# Tuning a minibinder against a Demequina transcriptional regulator

The target is an FMN-binding negative transcriptional regulator from Demequina, or possibly one domain of it.

Target sequence: MYVPRFNVMQADAVREFVSAVGAAQLVTVGRDGAPQATQVPILWHAGVVEAHLALQNPHVEHLQDGQEALLIVAGPQAYVTPRWYAAKERHGRVVPTWNYSTVQLRGTVTVKRDLEWLRRSVTRLSDAHESHEPQPWGVDEAPEAFIDGQLRGVVGVEIAVTEVYAKDKLSQNKSATDRAVVMDGLAARGGESAAVADRMRSHEEETHRGRSERGDS

Starting minibinder sequence: MYHYRPTPEEVELNKALHRAALRRAERAGPRGAQRVYRLYSDALDYARRRFKNAREQRAYLSRYLR

The two are predicted to dock like this:
Amino acid sequence: MYVPRFNVMQADAVREFVSAVGAAQLVTVGRDGAPQATQVPILWHAGVVEAHLALQNPHVEHLQDGQEALLIVAGPQAYVTPRWYAAKERHGRVVPTWNYSTVQLRGTVTVKRDLEWLRRSVTRLSDAHESHEPQPWGVDEAPEAFIDGQLRGVVGVEIAVTEVYAKDKLSQNKSATDRAVVMDGLAARGGESAAVADRMRSHEEETHRGRSERGDS
Amino acid sequence: MYHYRPTPEEVELNKALHRAALRRAERAGPRGAQRVYRLYSDALDYARRRFKNAREQRAYLSRYLR
Repeated sequence: MYVPRFNVMQADAVREFVSAVGAAQLVTVGRDGAPQATQVPILWHAGVVEAHLALQNPHVEHLQDGQEALLIVAGPQAYVTPRWYAAKERHGRVVPTWNYSTVQLRGTVTVKRDLEWLRRSVTRLSDAHESHEPQPWGVDEAPEAFIDGQLRGVVGVEIAVTEVYAKDKLSQNKSATDRAVVMDGLAARGGESAAVADRMRSHEEETHRGRSERGDS
Repeated sequence: MYHYRPTPEEVELNKALHRAALRRAERAGPRGAQRVYRLYSDALDYARRRFKNAREQRAYLSRYLR
């Protein structure tokens, strides 16, 4: 993935971003050279990502121990119209773009078929997401035999992470004036565009705080 | 930015640290588990930035591997 210096996601934000998105496209290349992709919930703790796939997913037939995998963690994305730029009125030398945030994790697969591993992995996954709920649901609230039946229908993966690329494309190469109008325009659109504006705003605050505390960001 | 191509020894260290994090998180219970994961993730990220090889990384991480 191409990551210009001004689009590098701050290292302390990368794990938080992955946790907040909570899911990735798992990409592998089988023996026939064909790529396979499956959207899966993920947990990234220390140097390993945990996930699982439905047993009936054809992707499972292409998974092997020691295989390389790519995880694509896609954050919010939005079209940025050049109509918002002050430079549009001054000289017109503006083009459209997309603002977005993404993390790519590359690593080595271990296929996990053990029922107890799967139970613990699924419990860790649900607990991570339920921690945000007013009344967290736990796996122990469902009948054990029902949970066991569900777990027999999945295959797990462990991915030992070997490379991380993290990108925030948030108009950082634009003036403070142009960044402000982009944030306002995206916020006014609502939905995913407003989520991009929120990330732009958070990035502005982190850059300002880092500059004030250390003078190096 | 967190980017490197680990040696086989570094990959095994990363796996060992993950297993240790899981054991510690289970002892900490549901309320403490997320803090354990964050602690172990931060420790790994620091060791990767600070030390060039698995031996030095392992020396730093030894208290986390217990």

Every structure and binding outcome here comes from computational prediction, and none has been measured.

## Trial 1: R5H and Y40M

The substitutions R5H and Y40M are evaluated together and are predicted to neither help nor hurt binding. In the binder's N-terminal loop, R5 lies against target E163 and forms a salt bridge with it. Histidine, shorter and mostly uncharged, only grazes that glutamate. On binder helix 2, Y40 brushes target A46, whereas methionine finds no consistent partner.

Binder R48 also ceases to sit near the like-charged target R15. Either the lost contacts are worth little or their loss is offset, and this pair cannot tell us which. The starting design remains the current lead.

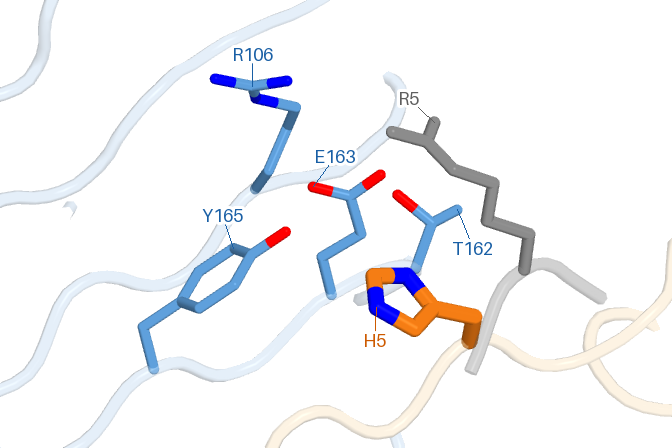
R5H is shown with target R106, T162, E163 and Y165, with the old side chain in gray, the new one in orange and target residues in blue. In every panel, a dashed line is a polar contact in that particular model; the text goes by what most predictions agree on, which may be fewer bonds.

## Trial 2: H18M

Swap in H18M and the design ends up a far weaker predicted binder. H18, on binder helix 1, nestles against target H45, V48 and E50 and makes a hydrogen bond to E50. With methionine there, the binder can no longer be placed reliably on the target.

Methionine has neither a flat ring nor a side-chain hydrogen-bond donor, so a reasonable inference is that this site needs one or both. H18 stays.

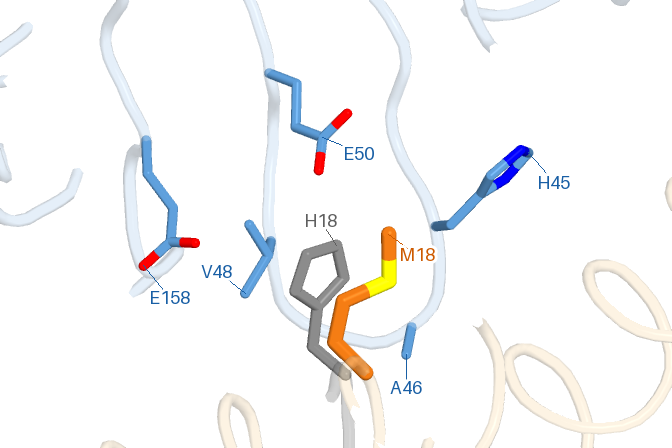
H18M is shown with target H45, A46, V48, E50 and E158.

## Trial 3: L22I

Carrying L22I, the design is predicted to bind more strongly than the current lead. At this position on binder helix 1, both leucine and isoleucine rest against target R124, whose long side chain offers a nonpolar stretch below its charged tip.

The differences appear elsewhere. Binder E26 gains a salt bridge to target R124, binder Y4 meets target T162, and binder N14 meets target G47, while binder R48 is no longer close to target R15. Isoleucine branches nearer the backbone than leucine does, which may let the helix settle a little differently. L22I is carried forward.

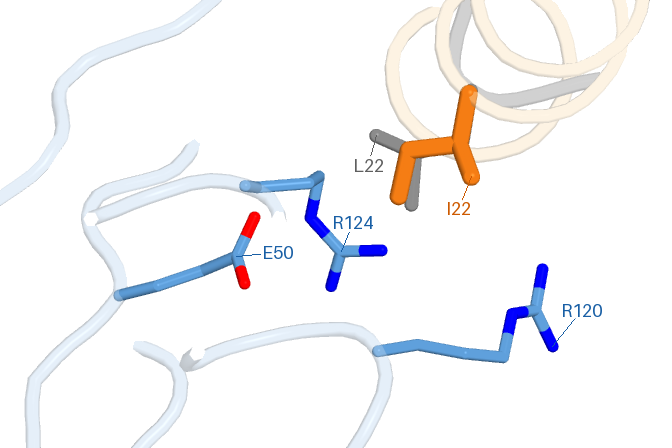
L22I is shown with target E50, R120 and R124.

## Trial 4: Q34T

The Q34T variant is modelled to engage the target less strongly than the current lead does. From binder helix 2, Q34 reaches across to target A128, but threonine keeps no stable contact with the target. The likely reason is reach, since threonine is shorter and the alanine opposite has only a methyl group to help close the gap. Q34 is retained.

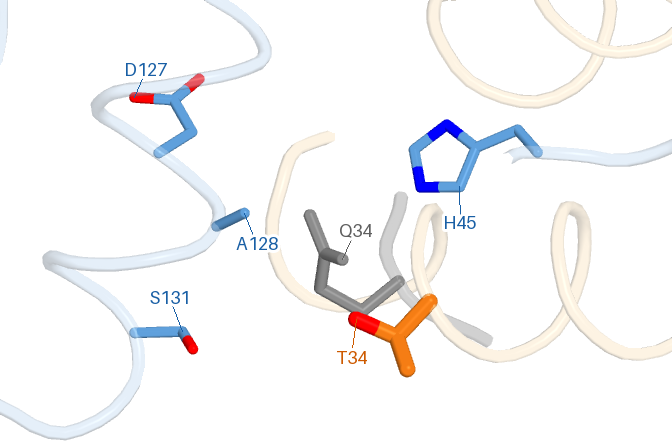
Q34T is shown with target H45, D127, A128 and S131.

## Trial 5: Y2A and Y40D

Evaluated as a pair, Y2A and Y40D hurt predicted binding. In the current lead, Y2 of the binder loop makes only glancing contact with target V164, and alanine loses even that. On binder helix 2, D40 skims target A46 much as the tyrosine does.

Farther away, binder H18 loses its contact with target H45, and binder E26 loses its salt bridge to target R124. Removing the aromatic side chains or adding a charge may disturb how the binder sits, but the harm cannot be assigned to either substitution alone. Neither is kept.

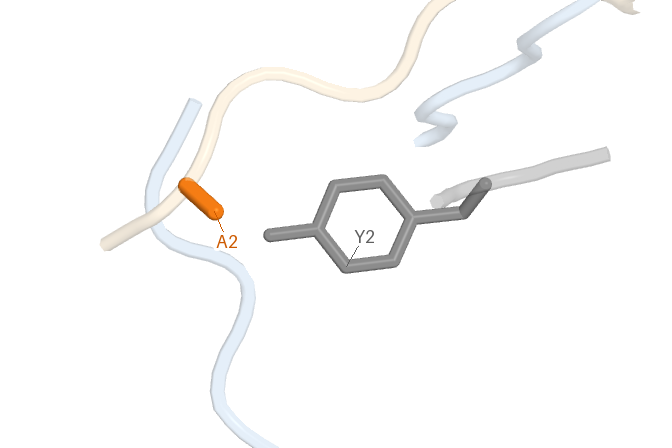
Y2A is shown with the old binder laid onto the new pose and no target residue near enough to be drawn.

## Trial 6: E26I

With E26I swapped in, the binder ends up weaker in the prediction. E26, on binder helix 1, forms salt bridges with target R120 and R124, which lie a turn apart on a target helix. Isoleucine cannot pair with these charges and holds no lasting contact of its own. This basic patch appears to favor an acidic partner, and the current lead keeps E26.

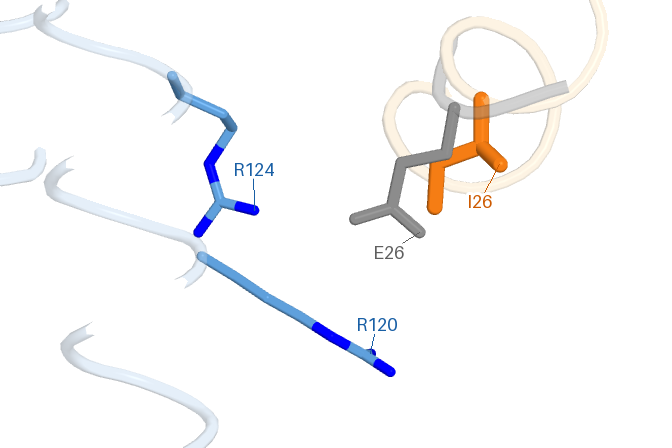
E26I is shown with target R120 and R124.

## Trial 7: H18K

Carrying H18K, the design is expected to be a much weaker binder than the current lead. Binder H18 fits against target H45, V48 and E50, whereas the lysine variant yields no trustworthy bound arrangement.

Lysine might seem a natural partner for target E50, since it is positive and can donate hydrogen bonds. Taken together with H18M, this result suggests that a flexible chain, charged or not, is a poor replacement for a ring that presents a donor in a fixed direction. The substitution is dropped.

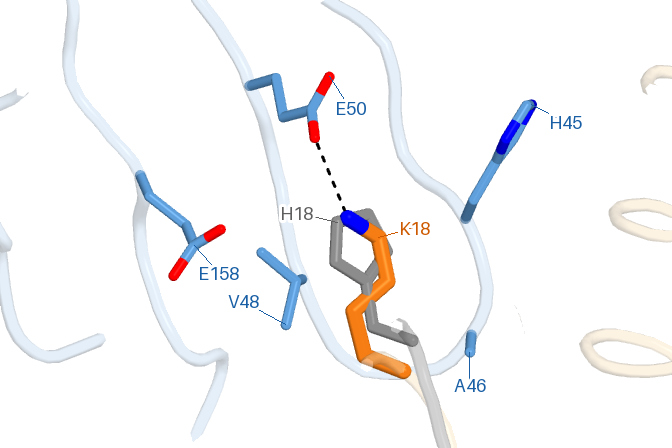
H18K is shown with target H45, A46, V48, E50 and E158.

## Trial 8: Y4N

The Y4N variant is predicted to engage the target about as strongly as the current lead does. Y4, in the binder loop, leans on target T162, which the smaller asparagine scarcely reaches. The salt bridge between binder E26 and target R124 also disappears.

The tyrosine ring therefore seems dispensable in this design. So does that particular salt bridge, perhaps because binder E26 still has target R120 as a partner. With no gain from the change, Y4 stays.

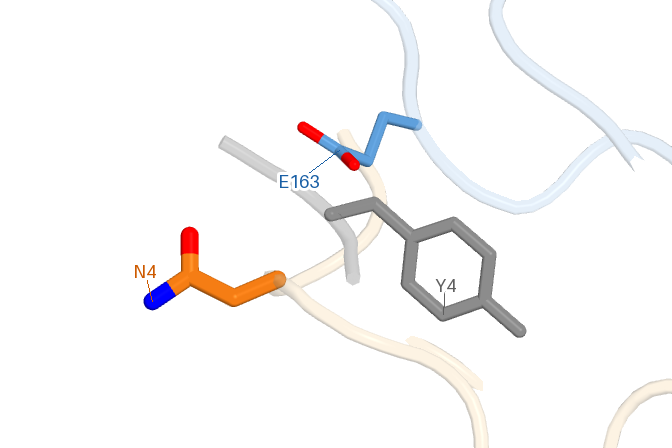
Y4N is shown with target E163, with the old binder laid onto the new pose.

## Trial 9: I22W

Swap in I22W and predicted binding ends up far weaker. Binder I22 sits against target R124, but the tryptophan variant has no dependable modelled complex in which to inspect new contacts. Leucine and isoleucine both fit at this position, so the large, rigid indole probably needs more room than the site allows. I22 is retained.

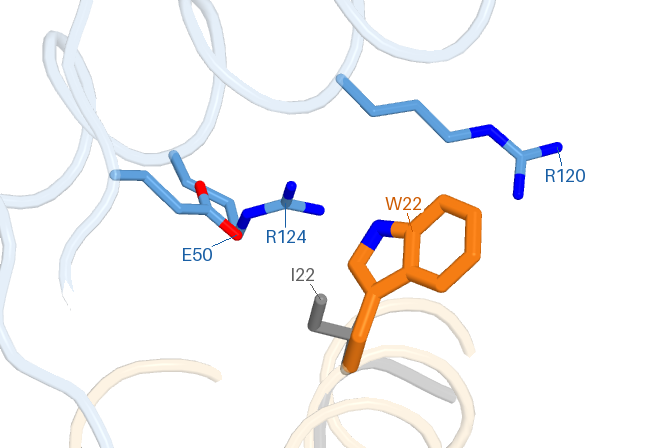
I22W is shown with target E50, R120 and R124.

## Trial 10: D45G

Binding is next computed for D45G, which hurts it severely. D45, on binder helix 2, lies alongside target R15 and forms a salt bridge with it. The glycine variant cannot be positioned on the target with any certainty.

Glycine removes both the charge and the side-chain surface, and its flexibility also tends to destabilize helices. Any of these effects could contribute. The current lead is unchanged.

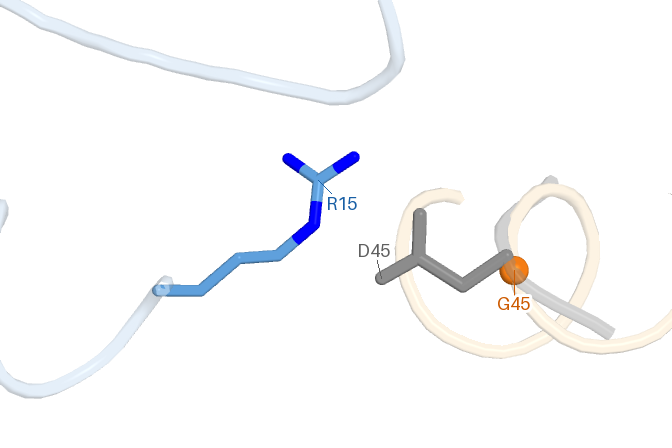
D45G is shown with target R15, with the variant laid onto the earlier design's pose.

## Trial 11: R5K and H18Y

Carrying R5K and H18Y, the design is a stronger predicted binder than the current lead. In the binder loop, K5 still touches target E163 but lacks the arginine's salt bridge. On binder helix 1, Y18 preserves the contacts with target H45 and V48 and the hydrogen bond to target E50, although it no longer presses against that glutamate. Unlike methionine or lysine, tyrosine shares histidine's combination of a ring and a donor, which plausibly explains why it fits.

Binder R19 gains a salt bridge to target E158 while coming near the like-charged target K112. The contacts of binder Y4 with target T162 and binder N14 with target G47 are lost. This trial alone cannot divide the credit, and both substitutions are carried forward.

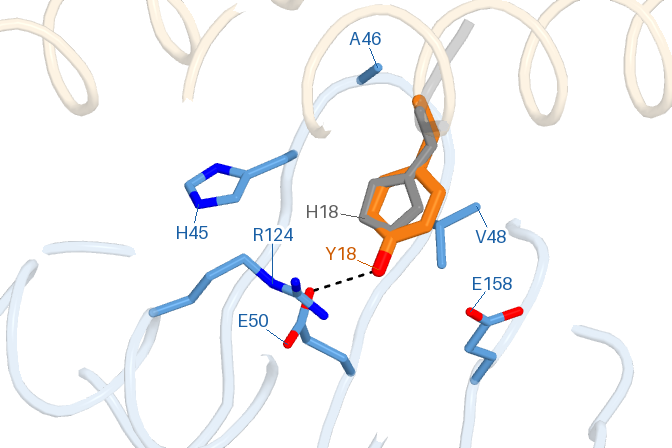
H18Y is shown with target H45, A46, V48, E50, R124 and E158.

## Trial 12: D45E

The D45E variant is modelled to engage the target more strongly than the current lead does. Binder E45 keeps both the close contact and the salt bridge that aspartate makes with target R15, now with an extra methylene of reach.

The new contacts are distant from the substitution. Binder Y2 meets target A11 and forms a backbone-to-backbone hydrogen bond with target A166, and binder V11 meets target T162. Binder R19 is also no longer near target K112. The longer acid may hold its arginine partner while giving the rest of the binder freedom to seat better. D45E joins the current lead.

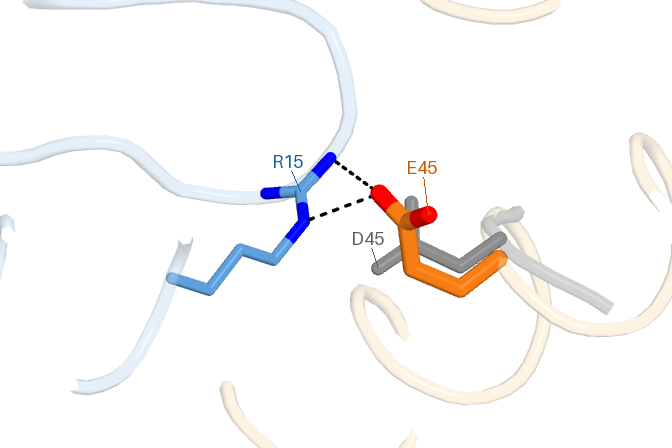
D45E is shown with target R15.

## Trial 13: K5R

The reversion K5R neither helps nor hurts computed binding to any clear degree. Both residues lie against target E163 from the binder loop, and arginine restores the salt bridge, while binder Y2 loses its contact with target A11.

As in trial 1, this salt bridge seems to matter little, as is common for charge pairs exposed to water. The result also suggests that H18Y, rather than R5K, accounts for the gain in trial 11. K5 stays.

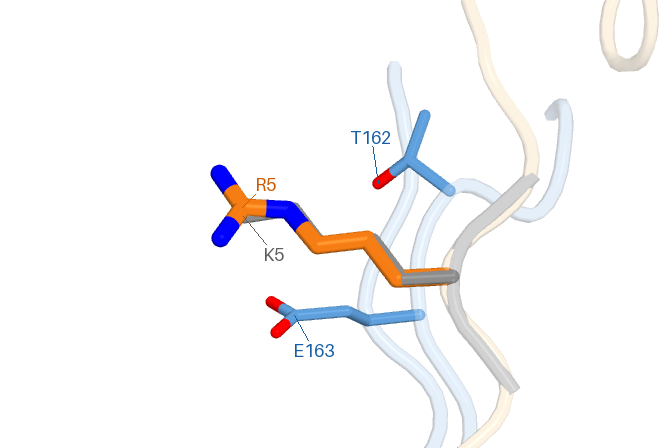
K5R is shown with target T162 and E163.

## Trial 14: E26L

Swap in E26L and the design ends up a much weaker binder in the prediction. Binder E26 pairs with target R120 and R124, and with leucine in its place no reliable bound model emerges.

Both nonpolar replacements at this position lower predicted binding, which supports a need for the negative charge. The contacts do not explain why leucine costs more than isoleucine, and the two are tested on different leads. E26 is kept.

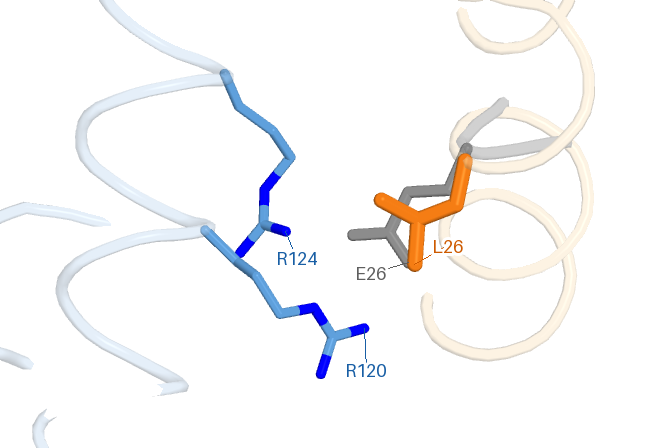
E26L is shown with target R120 and R124, with the variant laid onto the earlier design's pose.

## Trial 15: I22V and E45I

Carrying I22V and E45I, the design is expected to bind more weakly than the current lead. On binder helix 1, the smaller V22 still reaches target R124. On binder helix 2, I45 gives up the glutamate's salt bridge and contact with target R15, and rests instead against target A11 and D12. Binder Y18 gains close contact with target E50, while binder Y37 loses touch with target R124.

The missing charge pair is a plausible cause, consistent with D45G, but neither substitution is tested alone. Neither is carried forward.

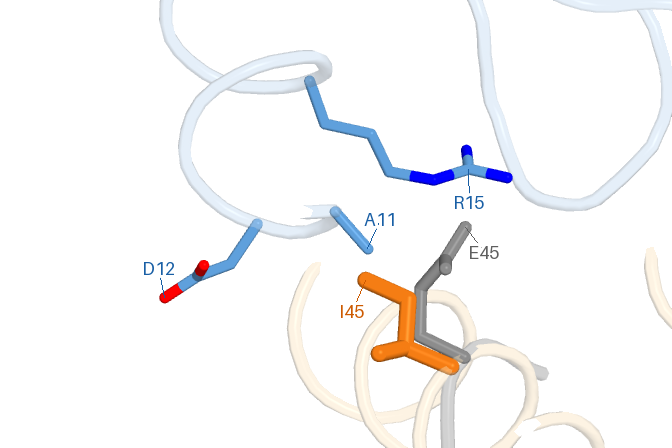
E45I is shown with target A11, D12 and R15.

## The resulting design and what the target wants

The best design overall is the one from trial 12, carrying R5K, H18Y, L22I and D45E. It is predicted to bind far better than the starting design, and its interface is modelled with confidence.

Final sequence: MYHYKPTPEEVELNKALYRAAIRRAERAGPRGAQRVYRLYSDALEYARRRFKNAREQRAYLSRYLR

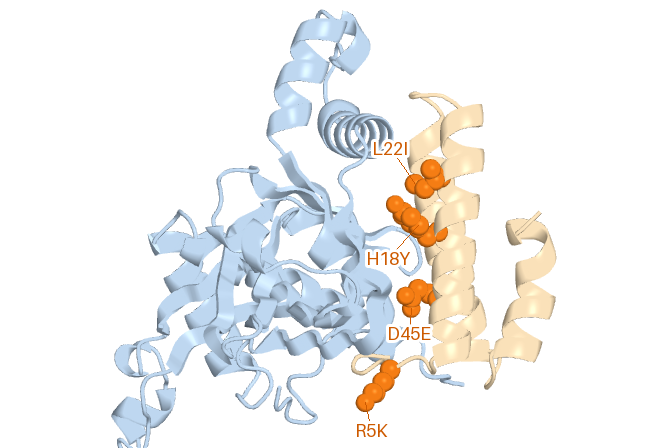
The whole final complex is shown with the target in pale blue, the binder in pale orange and the side chains that differ from the start as orange spheres.

On binder helix 1, the predictions favor a ring with a hydrogen-bond donor at position 18, facing target H45, V48 and E50, with tyrosine apparently better than histidine. They favor a medium-sized aliphatic residue at position 22, with isoleucine ahead of leucine against target R124, and glutamate at position 26 for target R120 and R124. On binder helix 2, they favor the reach of glutamine at position 34 toward target A128, and an acid at position 45 for target R15, with glutamate ahead of aspartate.

The binder's N-terminal loop runs along the target strand from T162 to A166, held partly by backbone hydrogen bonds, which may be why binder positions 4 and 5 tolerate the substitutions tried. Elsewhere on the binder, the predictions argue against flexible methionine or lysine at 18, bulky tryptophan at 22, nonpolar residues at 26, the shorter threonine at 34 and glycine at 45. They also disfavor Y2A with Y40D and I22V with E45I, though these are judged only as pairs.